# Tuning an antibody Fv against an alkaline-shock protein

The starting design is an antibody Fv that sits across a helix and neighbouring loops of an alkaline-shock protein from an unclassified Candidatus Epulonipiscium. All structures and binding effects here are computational predictions, not measurements.

Target: MQRIANEQGDIEINEDVIASICGICAGECYGIVGMASRNVKDGIVKLLLRDNVTKGIAVKPNGDHIDIDFHIIVEYGTKISAVTDNLMHTIRYKLKEMLDLKVGTIKIFVEGVRVSY

Starting Fv: VH: DVQLQESGPSLVKPSQTLSLTCSVTGDSVTNDYWSWIRKFPGNRLEYMGYVNDDGNTYYNPSLKSRISITRDTSKNQYYLDLNSVTTEDTATYYCANVFDFYWGQGTLVTVSA VL: DIVLTQSPATLSVTPGNSVSLSCRASQSRRSAYHWYQQKSHESPRLLIKYRFARESGIPSRFRGRGRGTRFRLSINSVETEDFGMYFCQQQSLHIVTFGGGTKLEIK

Here is the predicted structure of the unmutated complex.
């Protein structure tokens, strides 16, 4: 639970809600095909479907901040640094705007590349 | 710091090929996406295309039969060739890296008889 | 192809007042968006990258906003050096397009 306190009272936000917002935002970002999972035993990377996108996102408490891991599949032919820069800036802005959350470290794991056209 | 500088003729006759050079300093033309963009009279910008780190190209479909973007790694330059120009190709031409946000100073090319 | 529609085409403002410039994409799927200023005889100057991130050295009176296919550039308390052309740009895969521009001029 992340807690937002103000003059009106307290708001508690489940990390799963934060992950859902992150997943929706990331799905609309430049160069991202979708979220990914990697099977630890065989190393196979799977593109996560709509209901499972949060499995590619880890929201971790860190004091008054949160840290976030993204596991993504990128479009072939995109510049990876532009994809990741856009994602990081979008997430920091969106979580600050919607939830007044401070975001610490964002780690982005590029798990695979796909042709989407 | 990356710097880009356009060079080439300022006047080209109709039906000829417009050829421009971009000289790159501070990075290698083998290491990124290198673009040409032009600004028409009336301030409309048009993205023309790129050559990337693998030597692959993308061309704006409106130009695809007339445009060629190439590079010379030994000179650290990349080039624009635009065939069969008309007076409607009169514009200021920029070399640029739009993904890292670097722009040359631009060069005006006038197409007239 | 993605078309960027900027409005208004010309915006007249008295220095000290605030303005908002609009850019709308005909569709937006996995696109990045940027704002540029261009003064006469100069190269485009990046103001805002990735919709919201002000470039280093850009005054805080410039702010990017928006969601989906609709985004805006705000300029609070316009200064005389702010007059000129403003362009939005998008990028998606291979495709880069620019809006038609908004001219910001003194009223």
């Amino acid at each position: 639970m992340q807690r937002i306190a103000n003059e009106q009272g307290d708001i508690e936000i489940n990390e799963d809600v934060i992950a859902s917002i992150c997943g929706i935002c990331a799905g609309e970002c430049y160069g991202i095909v979708g979220m990914a999972s990697r099977n630890v035993k065989d190393g196979i990377v799977k593109l996560l479907l709509r209901d499972n996108v949060t499995k590619g996102i880890a929201v971790k408490p860190n004091g008054d901040h949160i840290d976030i891991d993204f596991h993504i599949i990128v479009e072939y032919g995109t510049k990876i640094s532009a994809v990741t820069d856009n994602l990081m800036h979008t997430i920091r802005y969106k979580l600050k705007e919607m939830l007044d959350l401070k975001v610490g470290t964002i780690k982005i794991f590029v798990e695979g590349v796909r042709v989407s056209y | 710091d990356v710097q880009l500088q356009e060079s080439g003729p300022s006047l080209v006759k109709p039906s000829q090929t417009l050829s421009l050079t971009c000289s790159v300093t501070g990075d290698s033309v083998t290491n990124d996406y290198w673009s040409w963009i032009r600004k028409f009279p009336g301030n409309r910008l048009e993205y023309m295309g790129y050559v990337n780190d693998d030597g692959n190209t993308y061309y704006n479909p409106s130009l695809k039969s007339r445009i060629s973007i190439t590079r010379d790694t030994s000179k650290n330059q990349y080039y624009l060739d635009l065939n069969s120009v008309t007076t409607e190709d009169t514009a200021t031409y920029y070399c640029a890296n739009v993904f890292d946000f670097y722009w040359g100073q631009g060069t005006l090319v006038t197409v007239s008889a | 192809d993605i078309v960027l529609t900027q409005s208004p085409a010309t915006l007249s403002v008295t220095p000290g007042n605030s303005v908002s410039l609009s850019c709308r994409a005909s569709q937006s799927r996995r696109s990045a968006y940027h704002w540029y200023q261009q003064k006469s005889h100069e190269s485009p100057r990046l103001l805002i990258k990735y919709r919201f991130a002000r470039e280093s050295g850009i005054p805080s009176r410039f702010r990017g906003r928006g969601r989906g296919t609709r985004f805006r550039l705000s300029i609070n308390s316009v200064e005389t050096e702010d007059f000129g052309m403003y362009f939005c740009q998008q990028q998606s895969l291979h495709i880069v397009t620019f809006g038609g521009g908004t001219k910001l001029e003194i009223k």

Numbering is sequential along each chain. Light-chain Tyr50, Phe52 and Ala53 in CDR-L2 lie along the target helix carrying Asp85, Asn86, His89 and Tyr93. CDR-L1 and CDR-L3 flank target Tyr30 and reach Glu75 and Tyr117. Heavy-chain Asp32 and Asp100 form salt bridges with target Lys79, while heavy-chain Tyr33 and Phe99 rest against that lysine.

## The light-chain loops

Round 1 is light-chain Y50R+F52V, and the predicted binding outlook is negative. In the parent sequence, meaning the best design so far, Tyr50 covers target Asp85, Asn86 and His89, and Phe52 meets target Tyr93. The variant cannot be placed reliably, so the loss of both rings is only a plausible explanation.

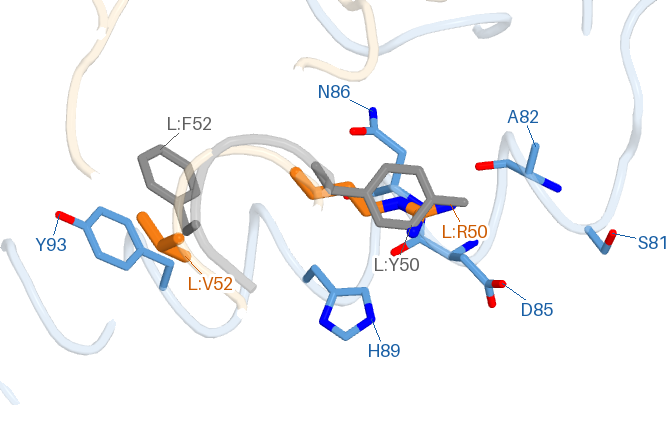
Light-chain Y50R+F52V laid onto the earlier pose near target Asp85, Asn86, His89 and Tyr93, with old side chains gray, new ones orange and target residues blue. Throughout, dashed lines are the polar contacts of just the one model drawn; some don't hold up in repeat predictions, and the text doesn't count them.

For round 2, light-chain S31Y+K49D, the computed change in binding is a large decrease. Ser31 only grazes target Glu28 and Tyr30, and framework Lys49 hardly reaches target His89. No dependable pose emerges, and such slight original contacts do not explain the drop.

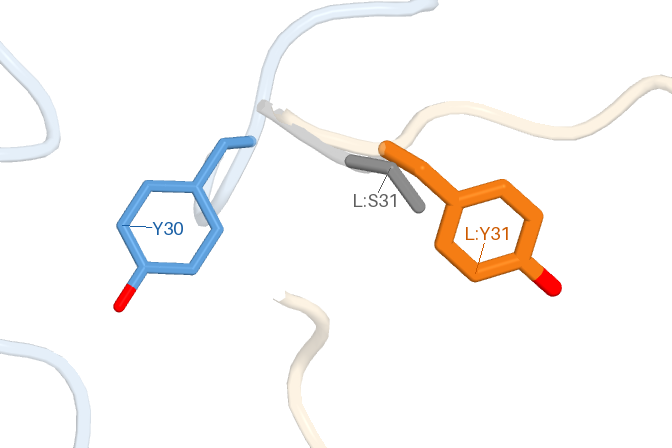
Light-chain S31Y laid onto the earlier pose beside target Tyr30.

In round 3, light-chain S92T+L93R within CDR-L3 is predicted to favor binding. Leu93 rested against target Tyr117. Arg93 keeps that contact, adds a hydrogen bond to it, touches target Thr78, forms a salt bridge with Glu75 and makes a backbone hydrogen bond with Tyr30. Position 92 only brushes target Tyr30 either way. Elsewhere, light-chain Arg30 gives up its bridge to Glu75, and heavy-chain Tyr33 loses a hydrogen bond to the target Gly77 backbone. A long cation seems well suited here, although neither mutation is tested alone. Both enter the parent sequence.

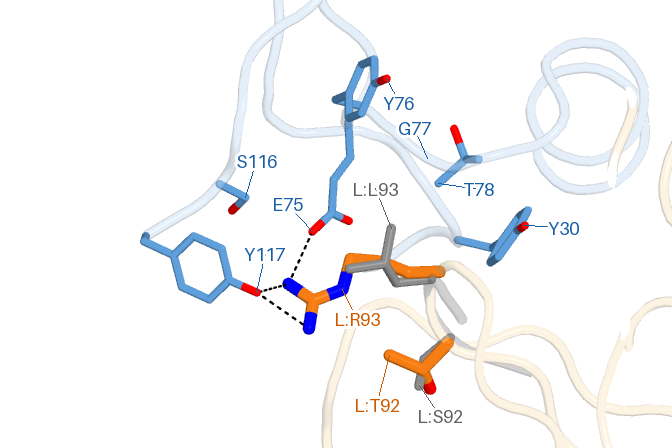
Light-chain S92T+L93R with target Tyr30, Glu75, Thr78 and Tyr117.

## Target Lys79 and the adjoining helix

Binding by the round 4 variant, heavy-chain D32R, is predicted to trail the parent sequence by a wide margin. Asp32 in CDR-H1 pairs with target Lys79, and arginine turns that pair into two positive charges. Repulsion is the natural inference, though the variant's placement is uncertain.

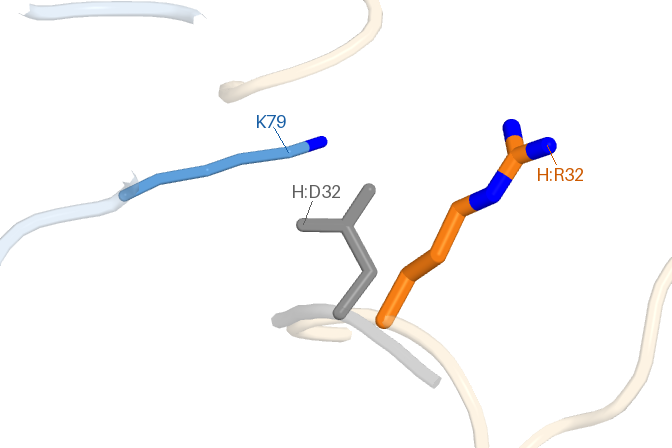
Heavy-chain D32R beside target Lys79.

Round 5 makes light-chain Y50G, and predicted affinity worsens sharply. Glycine removes the side chain that spans target Asp85, Asn86 and His89, and no convincing complex results. As a single mutation, this suggests that Tyr50 matters in its own right, through its covering surface or because glycine loosens the loop.

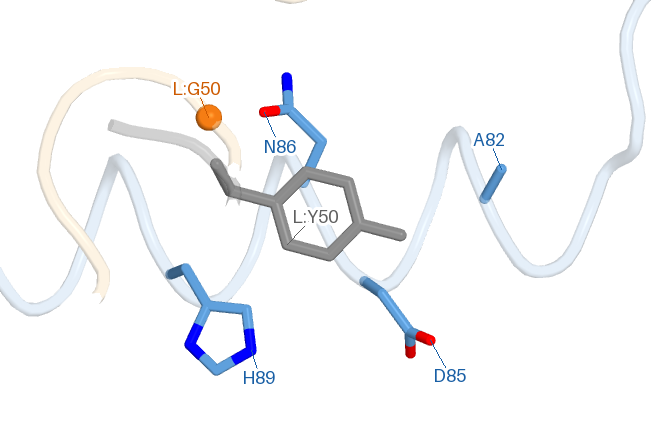
Light-chain Y50G with target Ala82, Asp85, Asn86 and His89.

Round 6 combines heavy-chain F99D + light-chain R93T, and the modelled outlook is negative. Asp99 still touches target Lys79 and also reaches Ala82. Thr93 hydrogen-bonds to target Glu75 and lies against Gly77 and Thr78, but lacks arginine's salt bridge and its bonds to Tyr30 and Tyr117. Heavy-chain Tyr33 regains its bond to Gly77, while light-chain Arg30 leaves Tyr30. Losing either the arginine network or the aromatic ring could account for the decline.

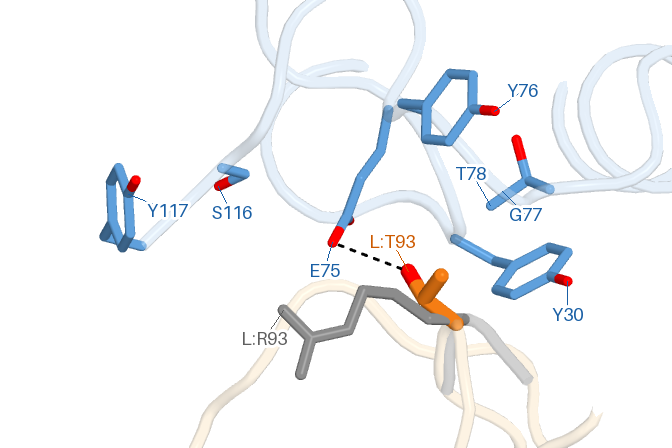
Light-chain R93T with target Tyr30, Glu75, Gly77, Thr78 and Tyr117.

## CDR-L2 and CDR-L1

For round 7, light-chain F52L, the calculated change in binding is a decrease. Leucine still meets target Tyr93, so the contact survives but changes character. A flat ring probably fits that tyrosine better than a branched aliphatic group does. Light-chain Arg30 also trades contact with target Tyr30 for Val33, which may contribute.

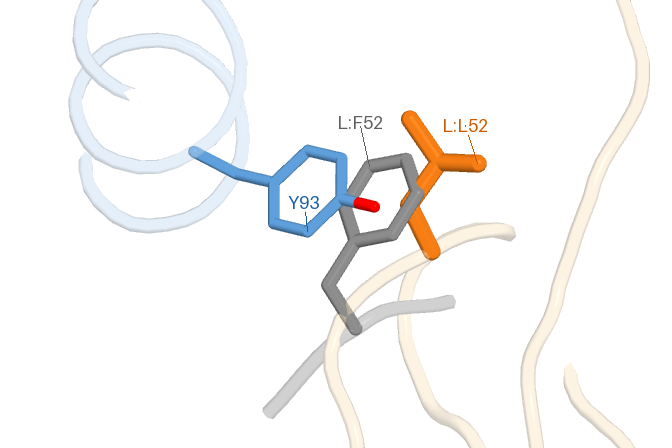
Light-chain F52L against target Tyr93.

In round 8, light-chain S31K+A53N is predicted to strongly disfavor binding. Ser31 sits at the edge of target Tyr30, and Ala53 fits against target His89. Both replacements are larger and may crowd the interface, but there is no trustworthy pose in which to check that.

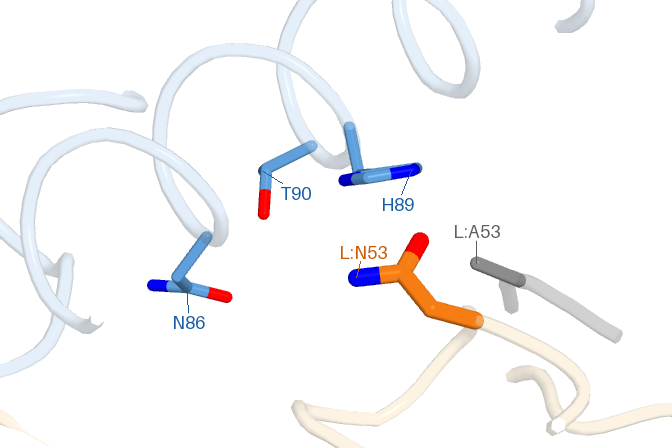
Light-chain A53N with target Asn86, His89 and Thr90.

Binding by light-chain R30D, in round 9, is expected to fall far short of the parent sequence. At this stage Arg30 leans on target Tyr30 and hydrogen-bonds to target Ser116 and the Ile32 backbone. Aspartate is much shorter, cannot donate such bonds, and brings negative charge near target Glu28 and Glu75. That may be why the variant finds no well-defined position.

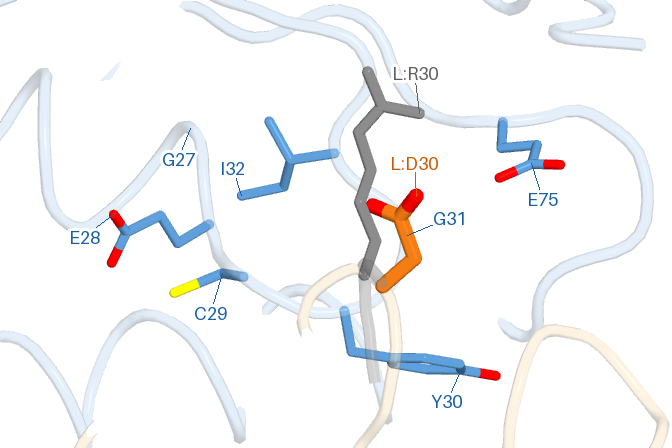
Light-chain R30D with the target stretch from Gly27 to Ile32 and Glu75.

## Both chains along the helix

Round 10 brings heavy-chain D32Y + light-chain Y50T, and computed affinity drops steeply. The pair removes a salt bridge to target Lys79 and the ring over Asp85, Asn86 and His89. The new arrangement is unresolved, but the result agrees with rounds 4 and 5, where each position is sensitive alone.

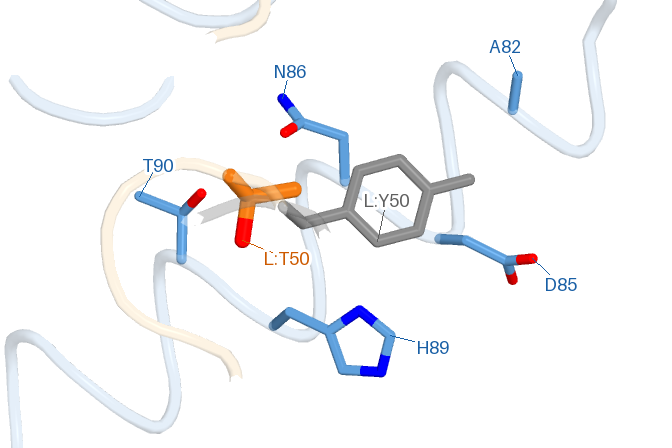
Light-chain Y50T with target Asp85, Asn86, His89 and Thr90.

Round 11 is light-chain K49E+F52M, with a strongly negative predicted outlook. Flexible methionine replaces the ring on target Tyr93, and an acid replaces the lysine skimming His89. Glutamate could be unwelcome on a helix face that carries target Asp85, though without a reliable structure this remains a guess.

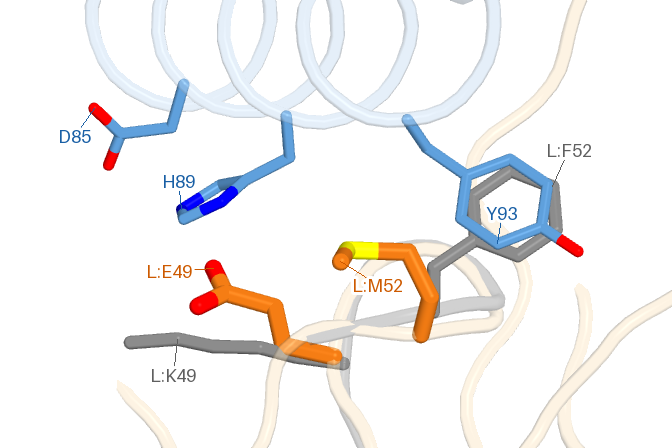
Light-chain K49E+F52M laid onto the earlier pose near target Asp85, His89 and Tyr93.

For round 12, heavy-chain F99V+D100L, modelled binding shows a large decrease. These CDR-H3 residues give target Lys79 a ring to lie against and a countercharge. Valine and leucine offer neither, which probably leaves the lysine poorly accommodated. Their own contacts cannot be assigned with confidence.

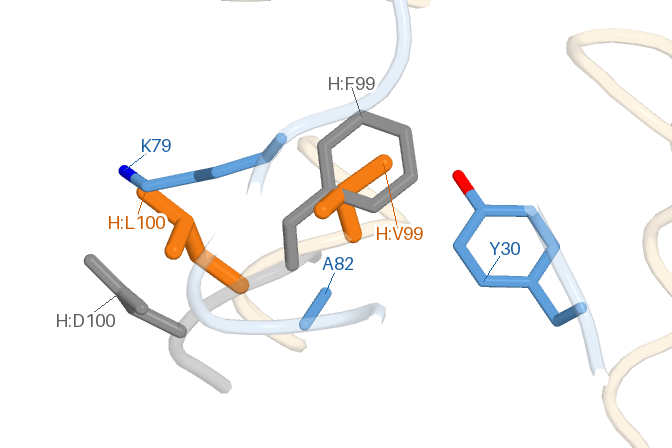
Heavy-chain F99V+D100L with target Tyr30, Lys79 and Ala82.

In round 13, light-chain K49N+F52S is computed to weigh heavily against binding. Serine is probably too small to cover target Tyr93 as phenylalanine does, and asparagine removes the positive charge near target His89. The pose is again uncertain. Since Lys49 never changes alone, its share of the loss is unknown.

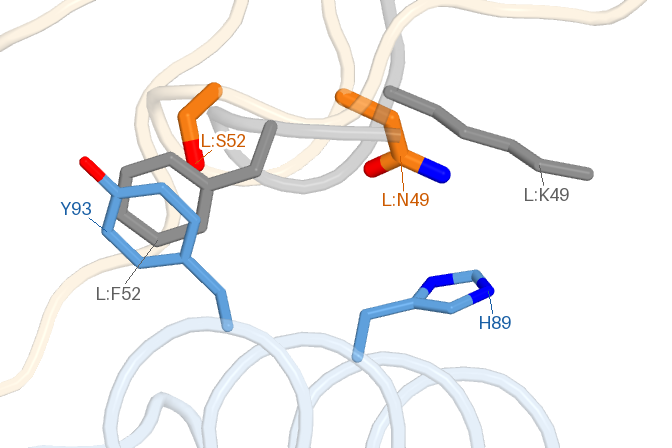
Light-chain K49N+F52S with target His89 and Tyr93.

## Around target Tyr30 and Ala82

Binding by the round 14 variant, light-chain A32L, is predicted to far surpass that of the parent sequence. Alanine in this CDR-L1 position touches only target Tyr30, whereas leucine reaches both Tyr30 and Asn86, apparently filling space between loop and helix. The neighbours adjust: heavy-chain Phe99 gains target Ala82, and light-chain Arg30 gains Glu28. Light-chain Arg30 and Gln91 come off Tyr30, and light-chain Arg93 off Thr78. One well-placed hydrophobic side chain seems to outweigh those losses, and A32L joins the parent sequence.

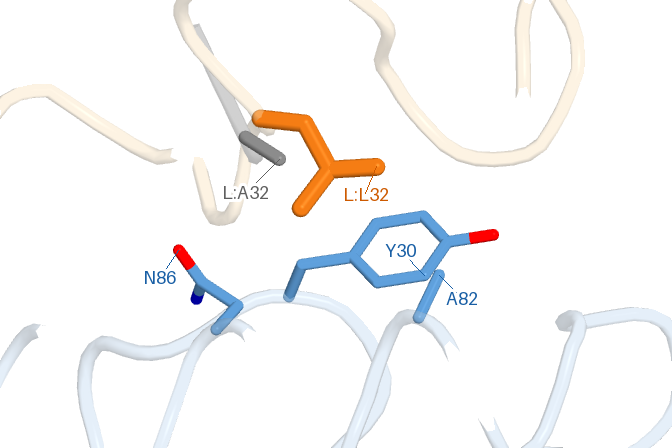
Light-chain A32L with target Tyr30, Ala82 and Asn86.

Round 15 makes light-chain R30E, and expected affinity worsens greatly. Arg30 now hydrogen-bonds to the target backbone at Gly27 and Ile32 and lies along Glu28 and Cys29. Glutamate makes only glancing contact with the stretch from Gly27 to Tyr30. Both acids fare poorly despite their different lengths, suggesting that this site needs hydrogen-bond donors, positive charge or both.

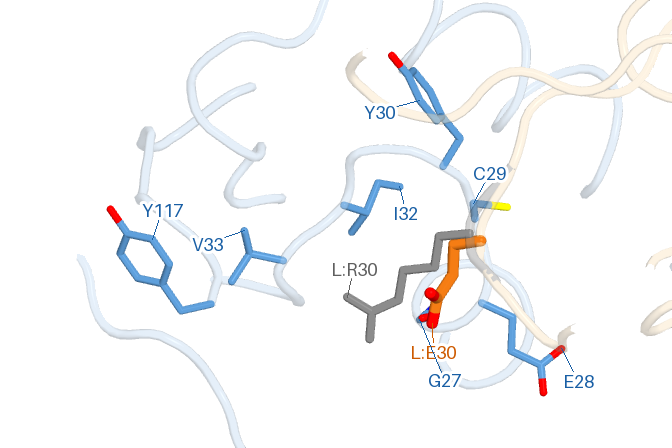
Light-chain R30E with target Gly27, Glu28, Cys29, Tyr30 and Ile32.

Round 16 combines heavy-chain F99Y + light-chain F52Y, and the predicted outlook is positive. Each ring keeps its target partners: Lys79 and Ala82 for Tyr99, and Thr90 and Tyr93 for Tyr52. Neither hydroxyl shows a new hydrogen bond to the target. Instead, light-chain His94 settles against target Gly77 and bonds to its backbone. The benefit may therefore be indirect and cannot be assigned to either mutation. Both are kept.

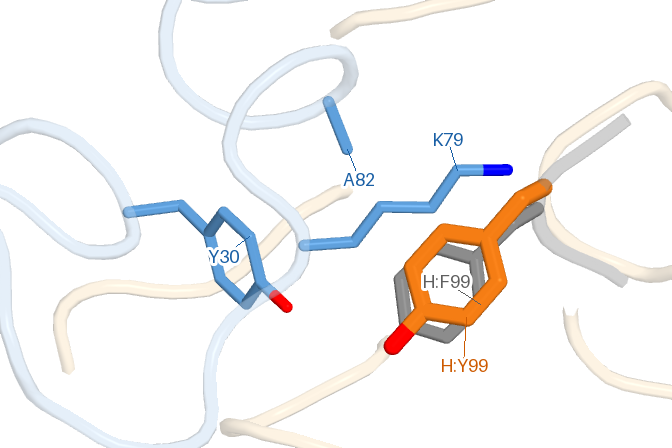
Heavy-chain F99Y with target Tyr30, Lys79 and Ala82.

## The whole interface

The best design overall comes from round 16 and carries heavy-chain F99Y with light-chain A32L+F52Y+S92T+L93R. Its predicted binding is far better than that of the start, and its interface is modelled with confidence.

Final Fv: VH: DVQLQESGPSLVKPSQTLSLTCSVTGDSVTNDYWSWIRKFPGNRLEYMGYVNDDGNTYYNPSLKSRISITRDTSKNQYYLDLNSVTTEDTATYYCANVYDFYWGQGTLVTVSA VL: DIVLTQSPATLSVTPGNSVSLSCRASQSRRSLYHWYQQKSHESPRLLIKYRYARESGIPSRFRGRGRGTRFRLSINSVETEDFGMYFCQQQTRHIVTFGGGTKLEIK

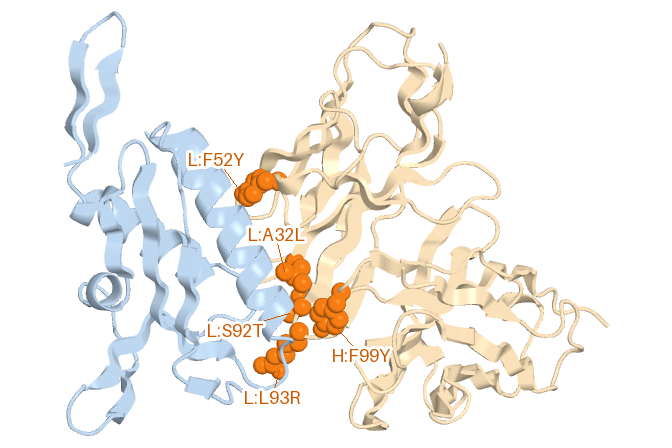
The final complex, with the target pale blue, the binder pale orange and side chains that differ from the start as orange spheres.

Around target Lys79, the predictions favor aspartates at heavy-chain 32 and 100 and an aromatic ring at heavy-chain 99. Along the helix, they favor aromatics at light-chain 50 and 52, with a small alanine retained at 53. They also favor leucine at light-chain 32 between target Tyr30 and Asn86, arginine at light-chain 30 for the target backbone, and arginine at light-chain 93 for target Glu75, with light-chain His94 alongside on Gly77.

The clearest things to avoid are acids at light-chain 30, arginine at heavy-chain 32 and loss of either CDR-L2 ring. Mutations at light-chain 31, 49 and 53 and aliphatic replacements in CDR-H3 also look unfavorable, although that evidence comes only from paired mutations.